A phenylalanine closed the chain of the target, the sulfurtransferase complex subunit TusB from Kushneria, and offered its aromatic ring to a 92-residue minibinder. All structures and outcomes here were computed rather than measured, so every statement about binding is a prediction from a modeled interface.

Target sequence: MNTLHLVNRSPFATRILDELAAAVCEGDHVLLIEDGVYAACGTALSDFPKGIKLWALEEDCVSRGIVPSEFPKRVDMAGFVDLTARAHRCVSWF

Starting binder: SEEEKAKRFAKEALEQLRERLEEEGFDVEEIINKLLSAPYAKSESNYKVAAESKDGDRDLLIFFNKDGIIIQFFRRGPDGKLRRGPRFRLSQ

Structure prediction before any mutation:
Amino acid sequence: MNTLHLVNRSPFATRILDELAAAVCEGDHVLLIEDGVYAACGTALSDFPKGIKLWALEEDCVSRGIVPSEFPKRVDMAGFVDLTARAHRCVSWF
Amino acid sequence: SEEEKAKRFAKEALEQLRERLEEEGFDVEEIINKLLSAPYAKSESNYKVAAESKDGDRDLLIFFNKDGIIIQFFRRGPDGKLRRGPRFRLSQ
């Protein structure tokens, strides 16, 4: 069963990535929104568990000046809604 | 049960927002039905509901559990792109 984890907290201001890493299972998705997109910077995700699909909301990356990258992949607002609607379960980390 | 408490709280929150939701083109009874029939969410999971306005120009996402509810609105702009709208949060 695929769970979508929604994250809006920065890993540079919180322990969110440690908390999230303890909760994810193989096949889960993570969508980074708002300040959560800062996880796409530097090496913040380098030790994150494998087998997890990571997404970042494009609007939030653009507004924060985060340079485009292949990882995590980006989705627009429609993608945010679609991922949430299609998931069997959701966990909001707000 | 925690499920019954969560769904009752979420239904009450939607009733508080009924006028706004109807003004934005949502079918509130349809959303309440989706909320009441949402699958059980164990532990850290949230219940979730997704809905679209009658004209297709707006969406909303609802996340709720025993501790609270978050409602995220979306609206389609003139360019056809969906844009993030207000977020409503209520705790119990």
């Amino acid at each position: 069963m695929n769970t979508l984890h929604l994250v809006n907290r920065s890993p540079f201001a919180t322990r969110i990535l440690d908390e999230l890493a303890a909760a994810v299972c193989e096949g889960d998705h993570v969508l980074l929104i708002e300040d959560g997109v800062y996880a796409a910077c530097g090496t913040a995700l380098s030790d994150f568990p494998k087998g997890i699909k990571l997404w970042a909301l494009e609007e939030d990356c653009v507004s924060r000046g985060i340079v485009p990258s292949e990882f995590p992949k980006r989705v627009d607002m429609a993608g945010f809604v679609d991922l949430t609607a299609r998931a069997h379960r959701c966990v909001s980390w707000f | 049960s925690e499920e019954e408490k969560a769904k009752r709280f979420a239904k009450e929150a939607l009733e508080q927002l009924r006028e706004r939701l109807e003004e934005e083109g949502f079918d509130v009874e349809e959303i309440i039905n989706k909320l009441l029939s949402a699958p059980y969410a164990k532990s850290e999971s949230n219940y979730k509901v997704a809905a679209e306005s009658k004209d297709g120009d707006r969406d909303l996402l609802i996340f709720f559990n025993k501790d609270g509810i978050i409602i995220q609105f979306f609206r389609r702009g003139p360019d056809g792109k969906l844009r993030r709208g207000p977020r409503f949060r209520l705790s119990q």

The binder met TusB with four strands. On the first, N46 paired with the backbone of target C90, while K48 hydrogen-bonded to the backbone at the end of a target helix. Binder L61, F63, F74 and L82 covered a largely nonpolar patch centered on that helix. Binder I70 and R87 lay against the terminal phenylalanine, F94, and binder R84 and R87 formed salt bridges with acidic target residues.

## Mutant 1: the first strand

A50->V was expected to enhance affinity. The alanine had only grazed target A85, whereas valine rested against both T84 and A85. Its extra methyl groups probably filled spare room beside the helix, and the mutant became the incumbent.

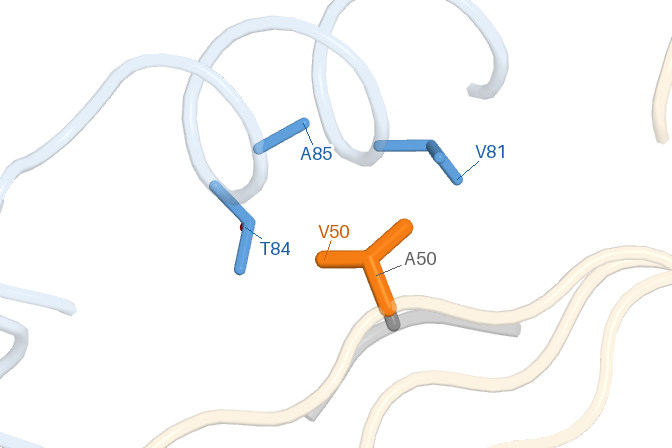
A50->V beside target V81, T84 and A85, with the old side chain in gray, the new one in orange and target residues in blue. Dashes in these pictures mark polar contacts in a single prediction; the text goes by what most predictions agree on, which may be fewer bonds.

## Mutant 2: positions 46 and 90

N46->E/L90->I was predicted to be tolerated, ranking about level with the incumbent. Glutamate reproduced the asparagine's backbone pairing with target C90 and its hydrogen bonds to S92. Binder position 90, on the fourth strand, had no lasting contact with TusB in either form. The incumbent stayed as it was.

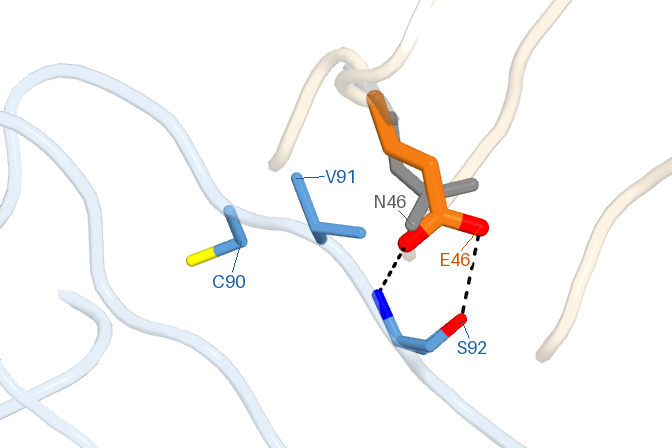
N46->E alongside target C90, V91 and S92.

## Mutant 3: two smaller side chains

K48->A/F63->T ranked far lower and was dropped. In the incumbent, K48 hydrogen-bonded to the backbone of target T84, A85 and A87, and F63 lay against target L6, T84 and C90. The mutant could not be placed reliably on TusB. Losing the amine, the ring or both could have been responsible.

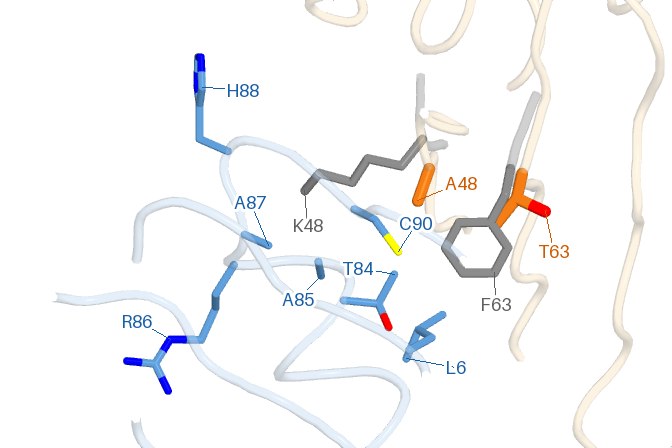
K48->A/F63->T with target L6, T84, A85, A87 and C90.

## Mutant 4: helix, loop and strands

E2->D/S45->A/N46->E/D59->I was predicted to be advantageous. In the loop before the first strand, A45 settled against target R89, which serine had only brushed. On the second strand, I59 touched target V81 as aspartate had, but offered a hydrocarbon surface that plausibly suited valine better.

Binder E46 preserved the existing hydrogen bonds, position 2 made no steady contact, and V50 lost its contact with target T84. No single mutation could be credited, and all four were carried forward.

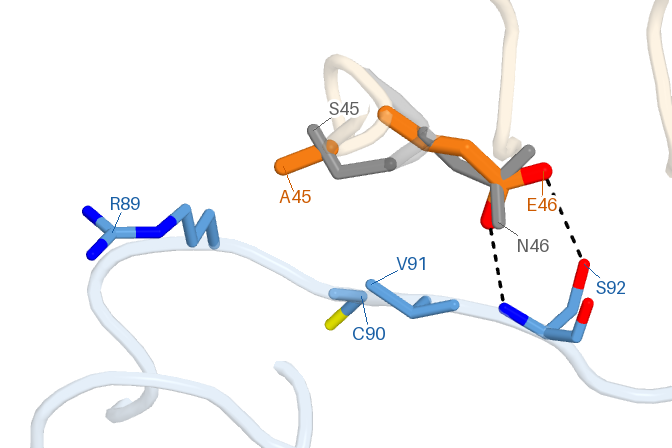
S45->A/N46->E next to target R89, C90, V91 and S92.

## Mutant 5: across the sheet

L61->F/F74->L/L82->Q/R84->K was expected to reduce affinity sharply. Binder L61, F74 and L82 had together covered target M77, A78, F80, V81 and T84, while R84 formed salt bridges with target E34 and D60. No trustworthy complex emerged, so disrupted nonpolar packing and altered charge pairing remained only possible explanations. None of the mutations was kept.

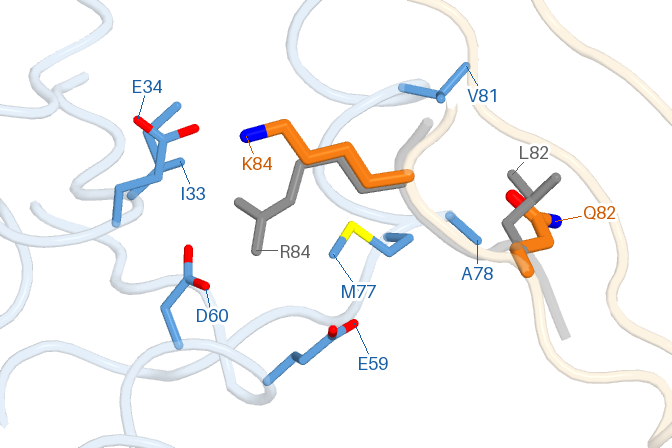
L82->Q/R84->K, overlaid on the earlier design's pose, near target E34, D60, M77 and A78.

## Mutant 6: leucine and methionine

With A45->L/K48->M, the design ranked far below the incumbent. Leucine contacted target V91 in place of R89. Methionine retained the lysine's packing against target T84 and C90 but, having no amine, made none of its hydrogen bonds.

Binder E46 also lost its backbone pairing with target C90, and L61 and F63 lost some contact with the helix. New contacts from binder L82 to target V81 and binder R89 to target F94 suggested a shifted interface, and evidently did not compensate.

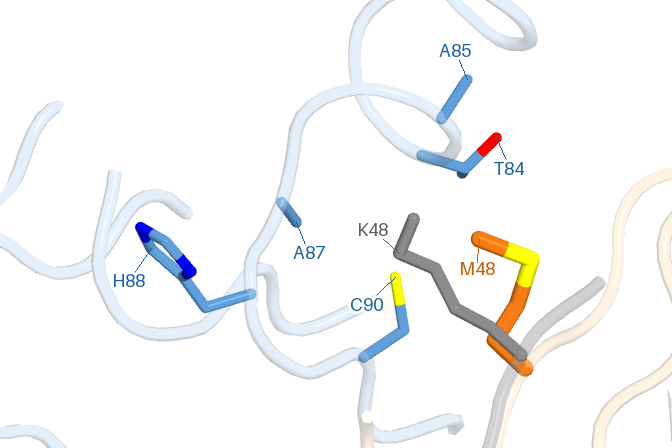
K48->M among target T84, A85, A87, H88 and C90.

## Mutant 7: positions 74 and 87

F74->Y/R87->K was predicted to be severely damaging. F74 had sat against target M77, F80 and V81, where a hydroxyl might be hard to accommodate. R87 had paired with target E34 and leaned on F94, a combination that may favor arginine's flat guanidinium. The mutant had no dependable bound arrangement in which to examine either idea.

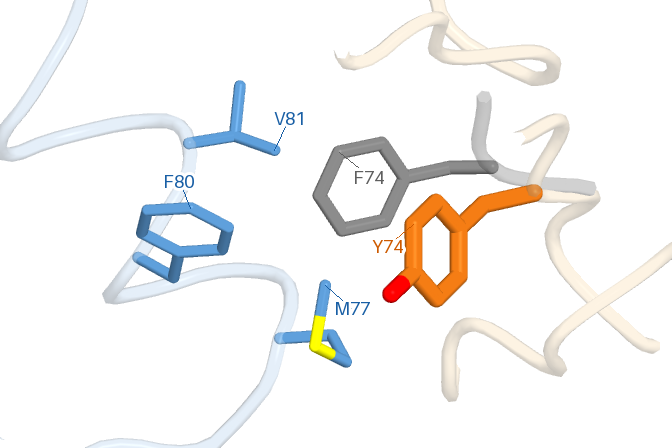
F74->Y facing target M77, F80 and V81.

## Mutant 8: a ring at position 48

On its own, K48->Y was expected to reduce affinity greatly. Tyrosine still hydrogen-bonded to the backbone of target T84 and A87, but missed A85 and packed against R89 instead of T84. Nearby, binder A45 left target R89, V50 left target A85, and E46 lost its backbone pairing with target C90.

Binder L82 gained contact with target V81, and R84 a salt bridge to target E59, without rescuing the design. The rigid ring apparently could not replace lysine without unsettling the first strand.

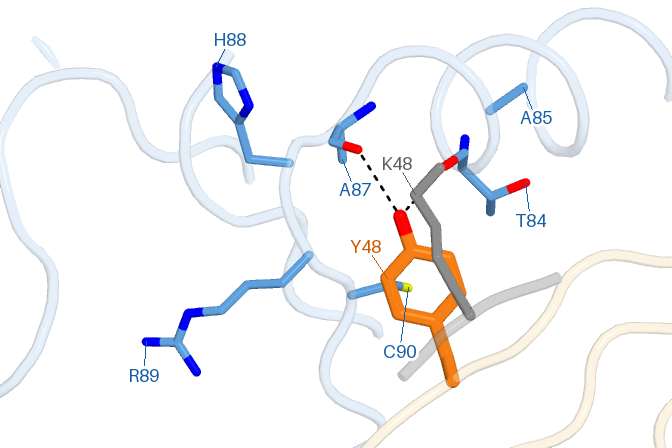
K48->Y with target T84, A85, A87, R89 and C90.

## Mutant 9: near the target's terminus

I70->L/R89->Y ranked lower than the incumbent. Leucine packed against target F94 as isoleucine had, and tyrosine gave up the glancing contact that binder R89 had made with the same ring. These small differences did not clearly explain the decline.

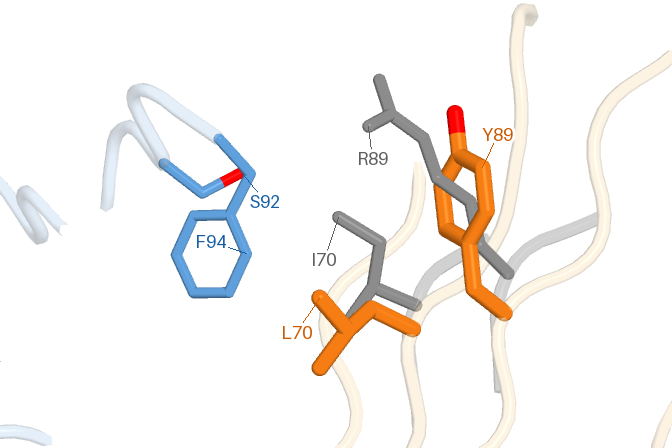
I70->L/R89->Y near target S92 and F94.

## Mutant 10: an acid at position 63

The single mutation F63->D was predicted to be highly damaging. The phenylalanine had covered target L6, T84 and C90, and with aspartate the binder found no convincing position. A short, charged side chain probably left that surface unfilled while being costly to bury.

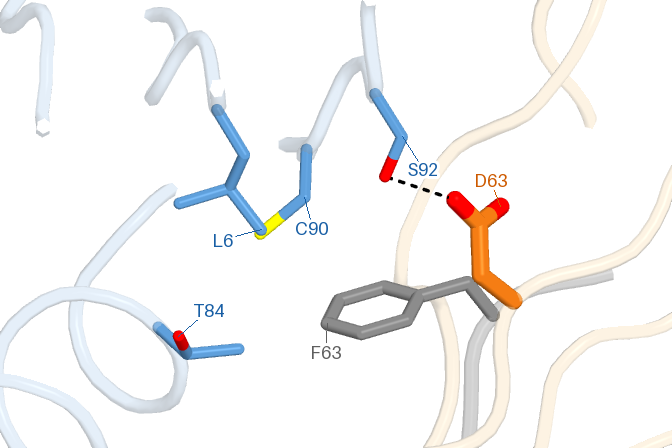
F63->D opposite target L6, T84, C90 and S92.

## Mutant 11: positions 48 and 82

K48->L/L82->D ranked much lower. Leucine could not supply the lysine's hydrogen bonds to the target backbone, and aspartate put a charge where L82 had touched target M77 and A78. Either might have hurt, but the modeled complex was too uncertain to show new contacts.

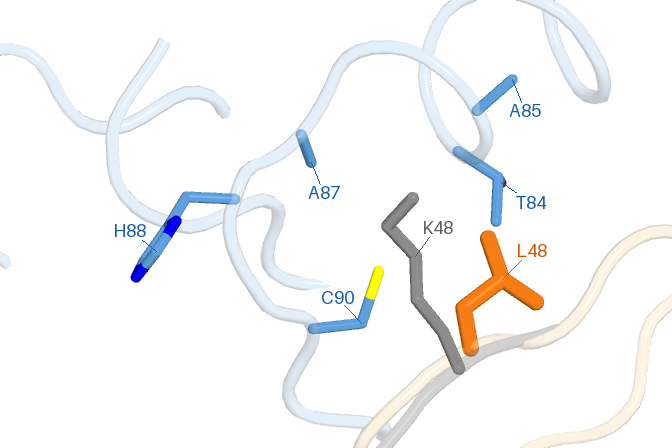
K48->L, superposed on the earlier design's pose, beside target T84, A85, A87 and C90.

## Mutant 12: two loop residues

A45->E/K66->L was expected to enhance affinity. Alanine had simply packed against target R89. Glutamate kept that contact and added a salt bridge to it, a hydrogen bond to target T3 and packing against V91. Binder A41 now touched target R89 too, and V50 regained target T84.

Position 66 had no persistent target contact before or after, so the glutamate was the likelier contributor, although it was not tested alone. Both mutations entered the incumbent.

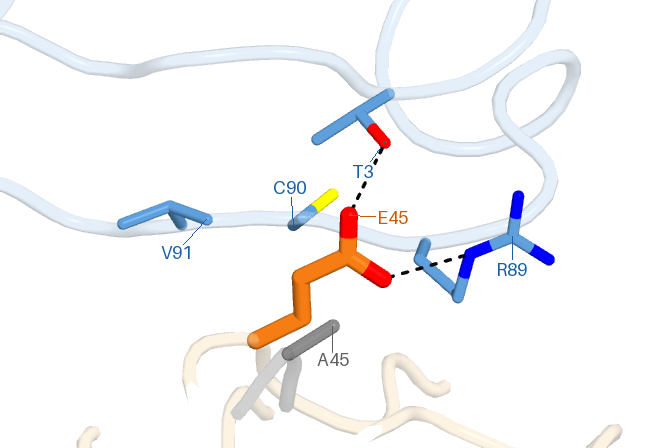
A45->E with target T3, R89, C90 and V91.

## Mutant 13: loop and sheet together

For Y40->F/E45->G/L61->I/F74->Y, the expectation was a steep reduction in affinity. Glycine removed the side chain that had engaged target T3, R89 and V91, whereas Y40 had only skimmed R89. The other mutations changed the branching at position 61 and added a hydroxyl at 74, both previously against target F80 and V81. No reliable placement resulted, and the effects could not be separated.

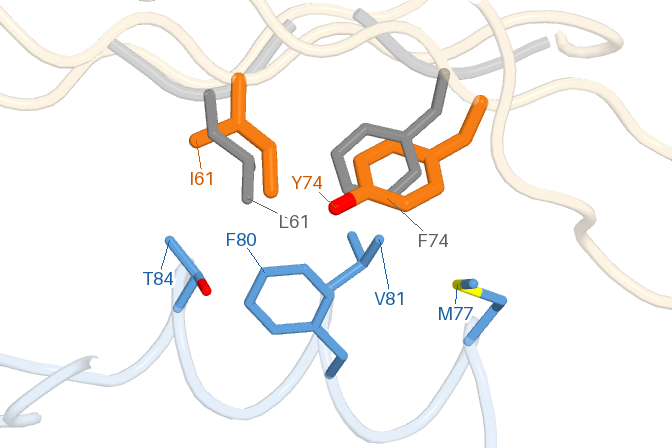
L61->I/F74->Y by target M77, F80, V81 and T84.

## Mutant 14: shorter aliphatic side chains

L60->A/I71->V was predicted to be tolerated, with essentially no change in rank. Neither position made steady contact with TusB before or after. Since side chains alternate along a strand, they probably pointed away from the face used by their neighbors L61 and I70. The incumbent was retained.

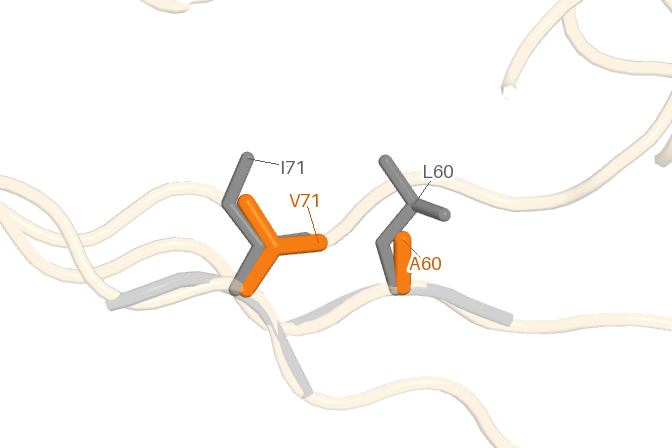
L60->A/I71->V, with no target residue near enough to be drawn.

## Mutant 15: positions 38 and 47

A38->V/Y47->S ranked higher and became the incumbent. Neither the loop residue at 38 nor the first-strand residue at 47 touched the target consistently in either design. The contacts therefore did not explain the gain, though an effect on the binder's own conformation was possible.

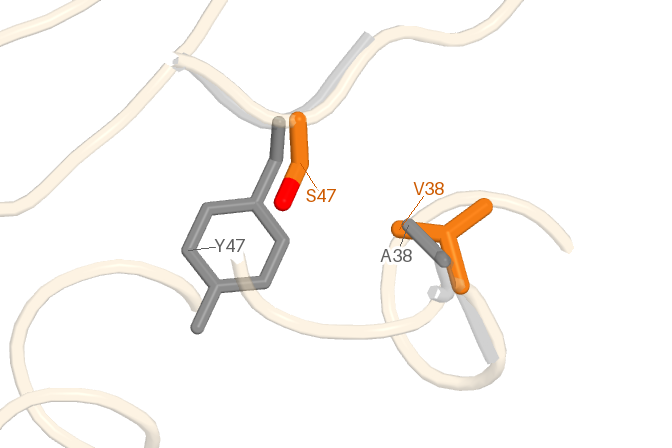
A38->V/Y47->S, with no target residue within drawing range.

## Mutant 16: like charges exchanged

E46->D/K48->R was predicted to be strongly damaging. Aspartate maintained the hydrogen bonds to target C90 and S92. Arginine kept the lysine's packing and its bonds to the backbone of target T84 and A87, but missed A85, as tyrosine had. Contacts from binder A41, E45 and V50 to target R89, T3 and T84, respectively, also disappeared. This suggested that position 48 needed lysine's geometry as well as its charge, although the aspartate may have contributed.

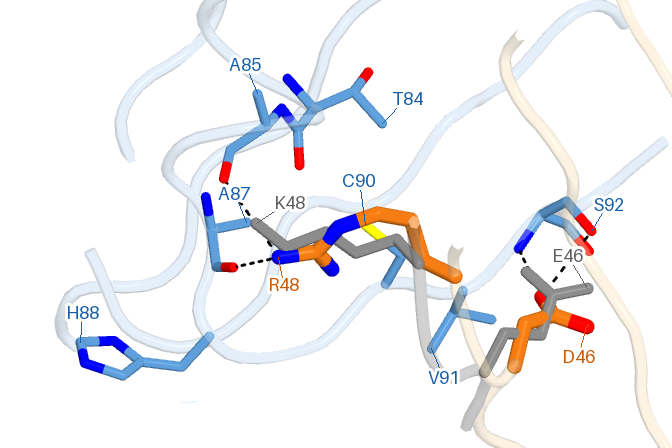
E46->D/K48->R along target T84, A85, A87, C90 and S92.

## Mutant 17: charge, rigidity and size

A41->E/E45->P/F74->W/L82->V ranked far lower. Binder A41 and E45 had engaged target R89, and F74 and L82 had shared target M77. Proline could not form the glutamate's salt bridge, and tryptophan may have crowded the helix, but without a credible complex these remained conjectures.

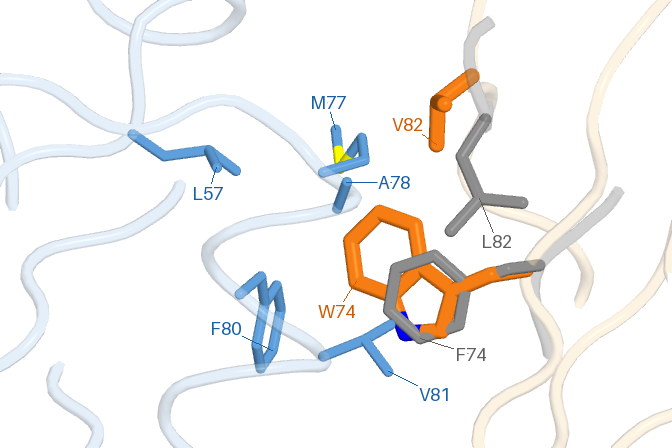
F74->W/L82->V, laid over the earlier design's pose, near target L57, M77, A78, F80 and V81.

## What TusB favored

The best design was mutant 15, which ranked far higher than the start and had a confidently predicted interface. It carried E2->D/A38->V/S45->E/N46->E/Y47->S/A50->V/D59->I/K66->L.

Final binder: SDEEKAKRFAKEALEQLRERLEEEGFDVEEIINKLLSVPYAKSEEESKVVAESKDGDRILLIFFNLDGIIIQFFRRGPDGKLRRGPRFRLSQ

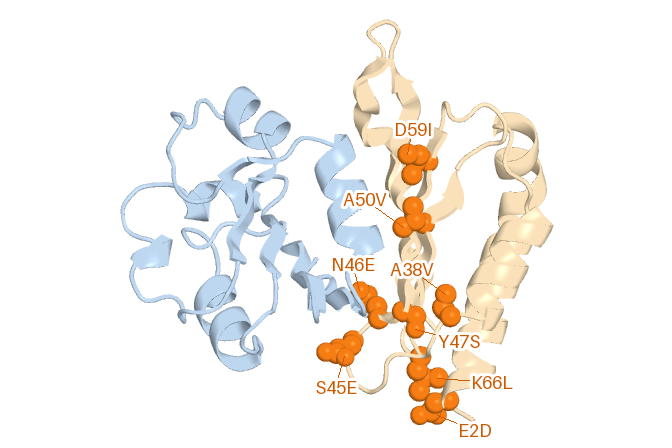
The whole final complex, with the target in pale blue, the binder in pale orange and side chains that differ from the start as orange spheres.

The predictions favored a binder with a precisely fitted polar edge. Position 46, as either asparagine or glutamate, paired with target C90 and hydrogen-bonded to S92, while K48 reached the backbone of target T84, A85 and A87. Every mutant lacking that lysine ranked far lower, although only tyrosine was tested alone. Glutamate at 45 appeared well matched to target R89 and T3.

Beside that edge, the models favored nonpolar cover for the target helix: valine over alanine at 50, phenylalanine at 63, and I59, L61, F74 and L82 along the stretch from target M77 to T84, with I70 against target F94. Binder R84 paired with target E34 and D60, and R87 with E34. Apart from positions 50 and 63, the evidence for these side chains came from contacts and combined mutations.

The predictions argued against replacing K48, putting charged or polar groups into the nonpolar patch, or reshaping several of its side chains at once. Even substitutions that preserved charge or aromatic character appeared in designs that ranked far lower.